Researcher: The target is a bacterial (S)-ureidoglycine aminohydrolase cupin domain-containing protein: MHAFKLKHPVPDLQPIGSVSLLGATPTAGDPQVAGAMIYGEPQDAFTCGLFSSTEGSFTMTYPFTEHATVLEGEAELTVAGGEPQRFAPGDSWFVKQGTEVEWKILTPRFVKHYLANVETR

The starting nanobody, our first parent, is: QLQLVESGGGLVQAGGSMRLSCAASGSISNLRMGWHRQAPGKQRELVAAILDGAIYYDDSVKGRFTISRDNTKNTVYLQMNSLKVEDTAVYYCARIDIVYFRFRPYWGQGTQVTVSS

Backbone model:
Amino acid sequence: MHAFKLKHPVPDLQPIGSVSLLGATPTAGDPQVAGAMIYGEPQDAFTCGLFSSTEGSFTMTYPFTEHATVLEGEAELTVAGGEPQRFAPGDSWFVKQGTEVEWKILTPRFVKHYLANVETR
Amino acid sequence: QLQLVESGGGLVQAGGSMRLSCAASGSISNLRMGWHRQAPGKQRELVAAILDGAIYYDDSVKGRFTISRDNTKNTVYLQMNSLKVEDTAVYYCARIDIVYFRFRPYWGQGTQVTVSS
Repeated sequence: MHAFKLKHPVPDLQPIGSVSLLGATPTAGDPQVAGAMIYGEPQDAFTCGLFSSTEGSFTMTYPFTEHATVLEGEAELTVAGGEPQRFAPGDSWFVKQGTEVEWKILTPRFVKHYLANVETR
Repeated sequence: QLQLVESGGGLVQAGGSMRLSCAASGSISNLRMGWHRQAPGKQRELVAAILDGAIYYDDSVKGRFTISRDNTKNTVYLQMNSLKVEDTAVYYCARIDIVYFRFRPYWGQGTQVTVSS
């Protein structure tokens, strides 16, 4: 069992660089990302991990269906055709693979815990 | 398991140059490779990355550092010119696995670079 509690430090996150390396399009600043894989490898269909980003904005098309919970910081997510929604520690979302989303990281650091699944074929 | 061994670190005066090497135990063709650094009391940060011909540099080193690779020798290089005291850090070679928004870096042991004023 891996437990993540809101008032406790997250495990050491592994920095990789700009969010653009992940296939996102930065729209403000150059958010820097880090994370840790809890279950699975990047190429696996079913994965669980931690993701962090510094302040800034980017757009992405979701490459997987995701359930996520905010652990630190705040972000605003806008699904294409919808209204912006703000998420703070303890808040969660569910988003289907293929959804276009604009991300705005509103704090110097943002951390989420995610469960992701890539639909095969 | 791919092993990464850094070399070439040491003491250098500000304004000087140094070349780091990273020897991989197997093929690095088609792998995203990078250099990260960790200064005392700071978080590890990406310095440079290379995938095929696409190259990334952190703004703090752009124009001063050059990443390159020799796939026939399974080796990645970081040429560091015009070194500053703030470049003092342990430098890590990395293989960075990325599939969209899922990623995992694999680091070597690191090599110390110390820039004296």

Where do they meet?

Modeller: Mostly where the binder's CDR3 covers a hydrophobic target surface including Ile16, Leu22, Phe51 and Met60, beside the Glu41 to Asp44 loop. Numbering is sequential along each chain. All structures and outcomes here are computed, not measured.

Researcher: What do Phe101Arg and Pro105Asn do in CDR3?

Modeller: The mutant is predicted to bind far more weakly. Binder Phe101 normally nestles among target Leu22, Phe51, Met60 and Phe64, while Pro105 meets target Gln14 and Ile16. Charge probably suits that pocket poorly, though no reliable complex emerges.

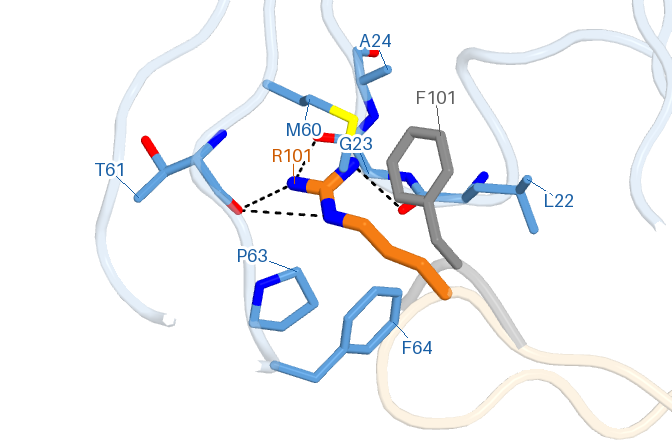
Phe101Arg, old side chain gray and new orange, with target Leu22, Met60 and Phe64 in blue. Each close-up shows one of several predicted models, with close polar atoms joined by dashes; only those that persist from model to model count as bonds in the text.

Researcher: And Arg32Leu, Ile96Val, Phe103Arg and Arg104Ser?

Modeller: Much less likely to bind, by the model, with no dependable placement. In the parent, Phe103 covers target Ile16, Leu22 and Phe51, and Arg104 forms a salt bridge with target Glu41. Losing either could matter.

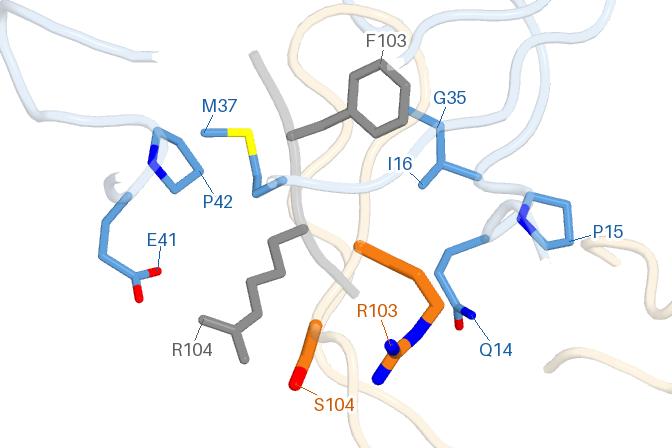
Phe103Arg and Arg104Ser laid onto the parent's pose, near target Ile16, Met37 and Glu41.

Researcher: How about Phe101Trp with Phe103Thr?

Modeller: Predicted binding is far weaker, and the geometry uncertain. Both original rings touch target Leu22 and Phe51. Small, polar threonine may leave that surface uncovered, but its effect isn't isolated.

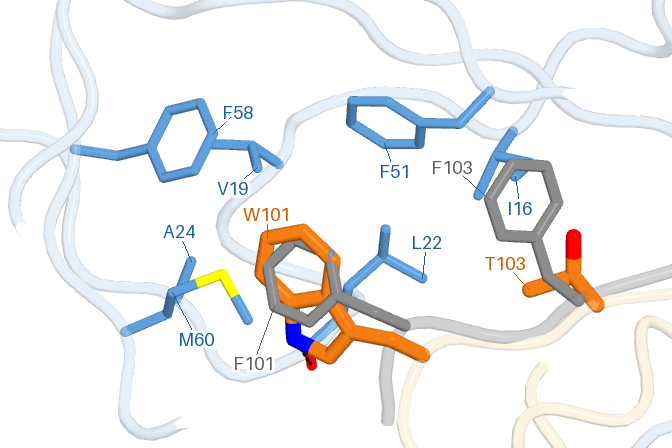
Phe101Trp and Phe103Thr with target Ile16, Leu22 and Phe51.

Researcher: Tyr56Phe and Arg102Tyr?

Modeller: This pair is also expected to bind much more weakly, and cannot be placed reliably. Binder Arg102 donates hydrogen bonds to target Thr47 and the backbone of Pro42 and Asp44, a network tyrosine's single hydroxyl probably cannot reproduce. Tyr56, in CDR2, only rests against target Ser18.

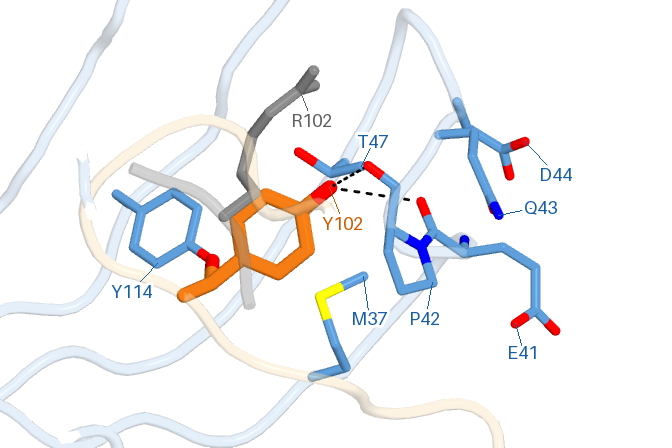
Arg102Tyr with target Pro42, Asp44 and Thr47.

Researcher: What about Arg32Tyr, Ile96Leu, Phe101Val and Tyr106Lys?

Modeller: By the model, binding becomes far less likely. Valine may underfill the pocket around binder position 101, and lysine replaces the tyrosine hydrogen-bonded to target Glu41. Without a trustworthy structure, the cause stays open.

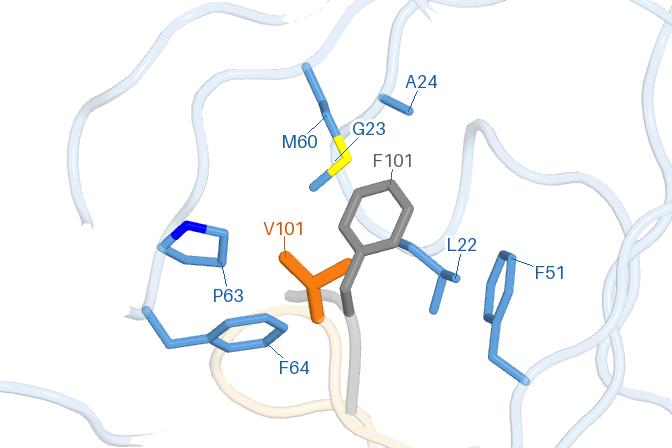
Phe101Val with target Leu22, Phe51 and Met60.

Researcher: Val99Leu, Tyr100Leu, Arg102Lys and Phe103Ile?

Modeller: The mutant is predicted to bind more weakly. Its Lys102 keeps arginine's hydrogen-bond partners, and Leu100 adds contact with target Leu22 and Met60. However, Ile103 misses target Phe51 and Leu99 loses target Gln43, so reduced packing there may outweigh the gains.

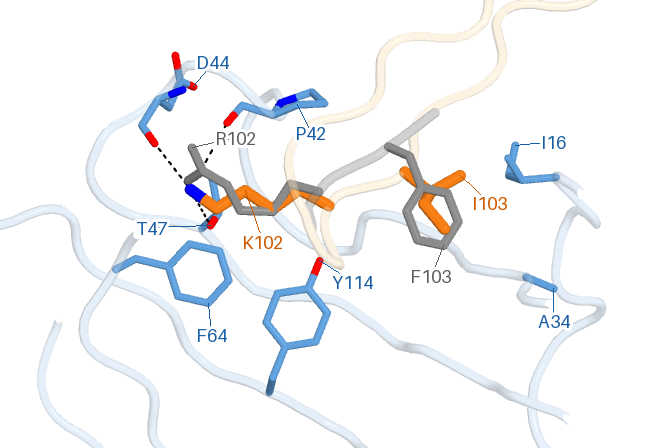
Arg102Lys and Phe103Ile with target Ile16, Pro42, Asp44 and Thr47.

Researcher: What happens with Ile98Ala and Pro105Ser?

Modeller: Far weaker binding is predicted, with no settled arrangement. The parent's Ile98 lies against target Ile16, Leu21 and Leu22, and its Pro105 also meets Ile16. Both substitutions plausibly strip hydrophobic cover from this patch.

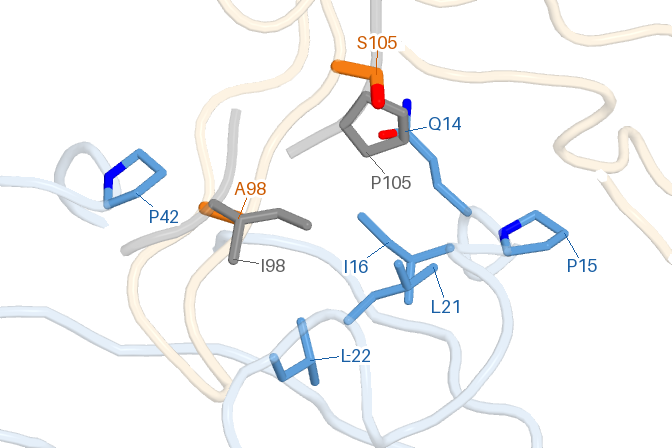
Ile98Ala and Pro105Ser with target Gln14, Ile16 and Leu22.

Researcher: And Asp97Glu with Phe101Arg?

Modeller: It is less likely to bind, by the model. Binder Arg101 hydrogen-bonds to the backbone of target Leu22 and Gly23 but loses the pocket's Phe51, Phe58 and Phe64, apparently a poor exchange. Binder Glu97 also sits near target Glu41, where like charges may repel.

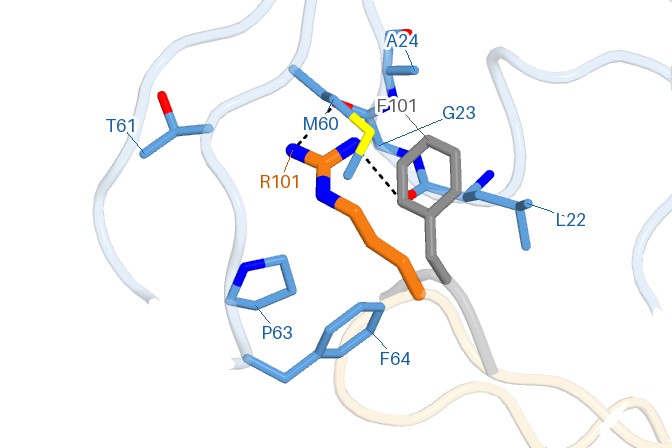
Phe101Arg with target Leu22, Gly23 and Met60.

Researcher: Tyr56Arg, Tyr100Phe, Phe103Arg and Pro105Ser?

Modeller: These are predicted to weaken binding greatly, leaving the orientation unclear. Arginine at binder position 103 again replaces a ring facing target Ile16 and Phe51. Burying charge there is a plausible cost, although the other substitutions may contribute.

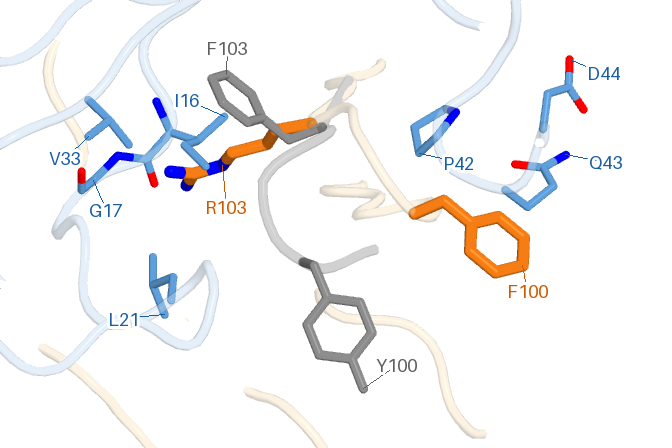
Phe103Arg and Tyr100Phe laid onto the parent's pose, near target Ile16, Val33 and Gln43.

Researcher: How do Tyr56Asn, Ile98Val, Val99Ala and Phe101Trp fare?

Modeller: Predicted binding is about unchanged, so the parent stays. Binder Trp101 keeps phenylalanine's contacts and adds a hydrogen bond to target Leu22's backbone, while Val98 loses target Ile16 and Leu21. Tryptophan can apparently fit, which casts suspicion on Phe103Thr in the earlier pair.

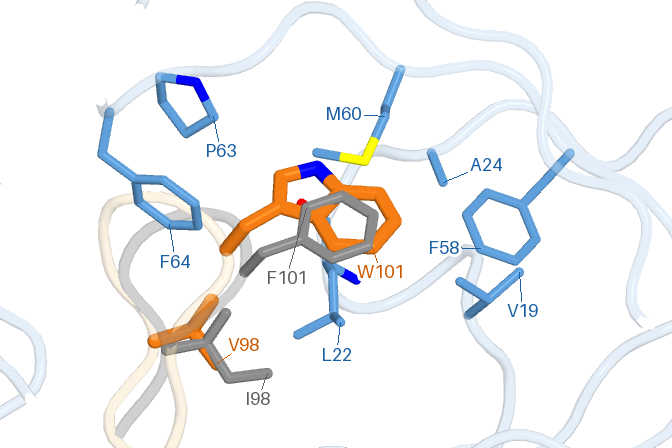
Phe101Trp and Ile98Val with target Leu22, Phe58 and Phe64.

Researcher: Val99Ala with Arg104Lys?

Modeller: This mutant is predicted to bind more tightly and becomes the parent. Ala99 still touches target Pro42 and Gln43, and Lys104 preserves the salt bridge to target Glu41. Binder Tyr100 now reaches target Gln43 and Val118, but it does so in the previous mutant too, so the contacts don't fully explain the gain.

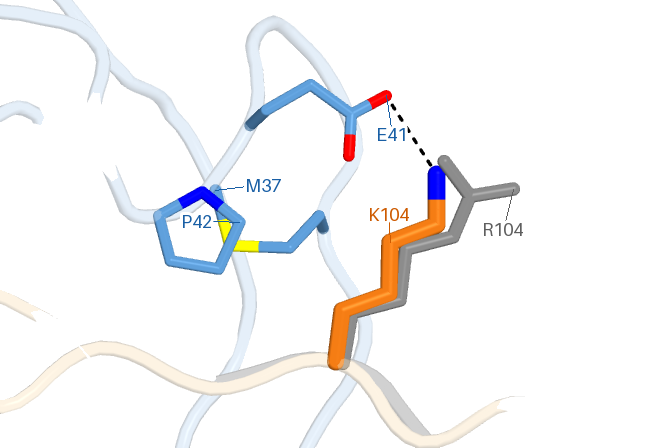
Arg104Lys with target Met37, Glu41 and Pro42.

Researcher: On that parent, what about Ile98Val and Pro105Phe?

Modeller: Modelled binding is weaker. Phe105 adds contact with target Pro15, but the shorter Val98 only grazes target Leu21 and Leu22, and binder Phe103 slips off target Phe51. Looser hydrophobic packing is a likely explanation.

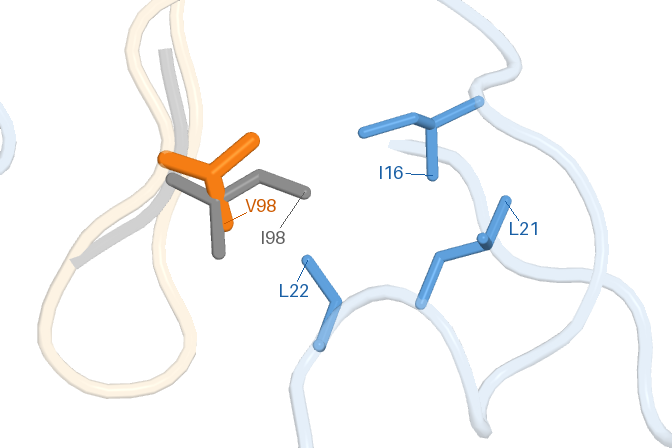
Ile98Val with target Ile16, Leu21 and Leu22.

Researcher: Tyr56Lys, Ile96Met, Arg102Asn and Tyr106Gln?

Modeller: The model makes this mutant far less likely to bind and offers no credible complex. Asparagine is probably too short for the bonds binder Arg102 makes to target Pro42, Asp44 and Thr47. The bond from Tyr106 to target Glu41 may go too.

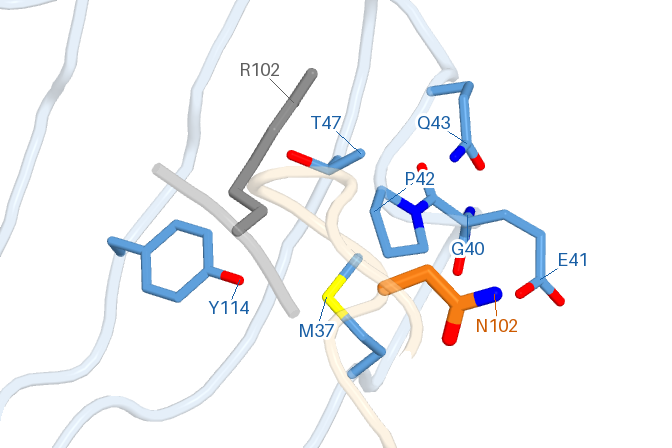
Arg102Asn laid onto the parent's pose, near target Pro42, Thr47 and Tyr114.

Researcher: And Tyr56Asp, Phe101Met, Lys104Arg and Pro105Val?

Modeller: Tighter binding is predicted, and all four carry forward. Val105 has the backbone NH that proline lacks, and its backbone hydrogen-bonds to target Gln14. The restored Arg104 bonds to target Met37's backbone while keeping the salt bridge. Flexible, nonpolar Met101 retains target Leu22, Ala24, Met60 and Pro63 but loses the aromatic partners, and Asp56 hardly reaches the target. No single substitution can take the credit.

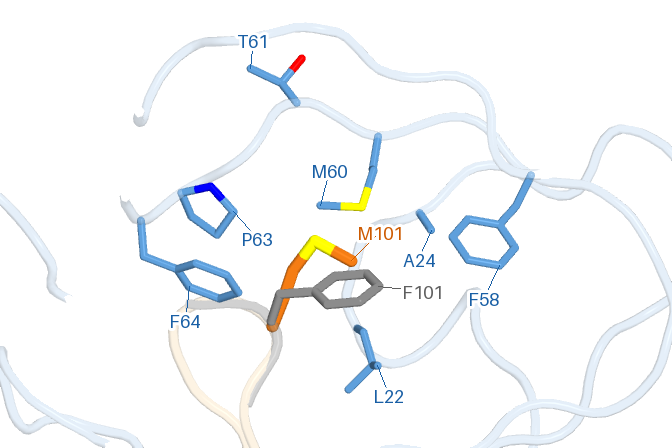
Phe101Met with target Leu22, Ala24, Met60 and Pro63.

Researcher: What comes of Asp97Lys, Tyr100Arg, Arg102Glu and Phe103Tyr?

Modeller: The mutant is predicted to bind far more weakly than its parent. Glu102 bonds to target Thr47 and Tyr114 but loses the backbone of Pro42, Asp44 and Ala45, presumably because a carboxylate cannot donate to carbonyls. Tyr103 gains bonds to the target's Ala34 and Gly35 backbone yet loses its Phe51.

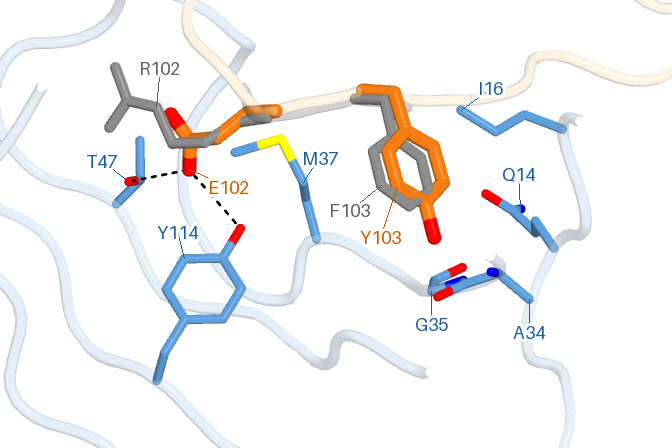
Arg102Glu and Phe103Tyr with target Ala34, Gly35, Thr47 and Tyr114.

Researcher: Ile96Asp, Met101Gly, Phe103Ile and Arg104Lys?

Modeller: Computed binding is much weaker. Asp96 nearly loses target Ile16, Gly101 has no side chain to fill its pocket, and Ile103 again misses target Phe51. Binder Lys104 keeps the salt bridge, so lost hydrophobic contact seems the likelier cause.

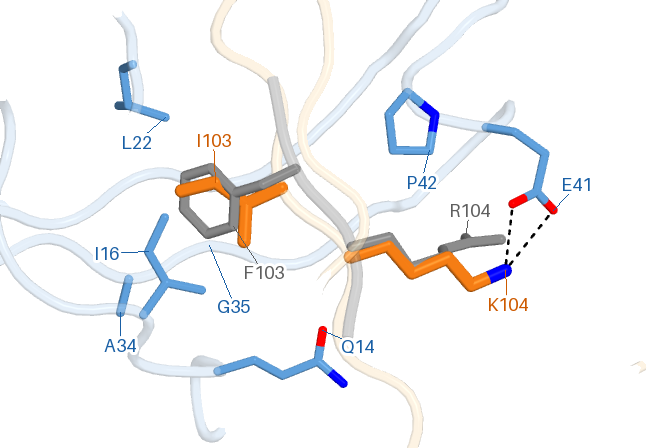
Phe103Ile and Arg104Lys with target Ile16, Leu22 and Glu41.

Researcher: Which design ranks best overall?

Modeller: The one carrying Tyr56Asp, Val99Ala, Phe101Met and Pro105Val: QLQLVESGGGLVQAGGSMRLSCAASGSISNLRMGWHRQAPGKQRELVAAILDGAIDYDDSVKGRFTISRDNTKNTVYLQMNSLKVEDTAVYYCARIDIAYMRFRVYWGQGTQVTVSS

It is predicted to bind far more tightly than the start, with moderate confidence in its interface.

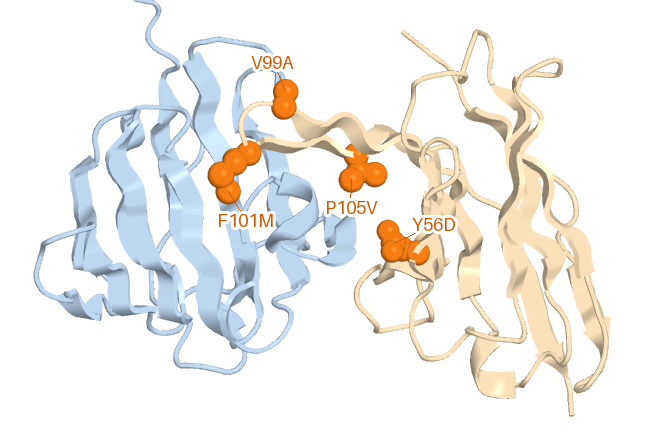
The final complex, target pale blue and binder pale orange, with side chains that differ from the start as orange spheres.

Researcher: So what does this target want?

Modeller: The predictions favor a CDR3 with Arg102 donating hydrogen bonds to the target's Pro42 to Ala45 loop, Phe103 reaching target Phe51, and a positive residue at 104 facing target Glu41. Binder position 101 suits a sizeable hydrophobic side chain: methionine, phenylalanine or tryptophan. The best design also has isoleucines at 96 and 98 over target Ile16, a small residue at 99, and Val105 bonded through its backbone to target Gln14.

Because the substitutions come in groups, these preferences are inferred. They argue against charged or small residues at 101, replacing the phenylalanine at 103, and giving up the long, positive side chain at 102.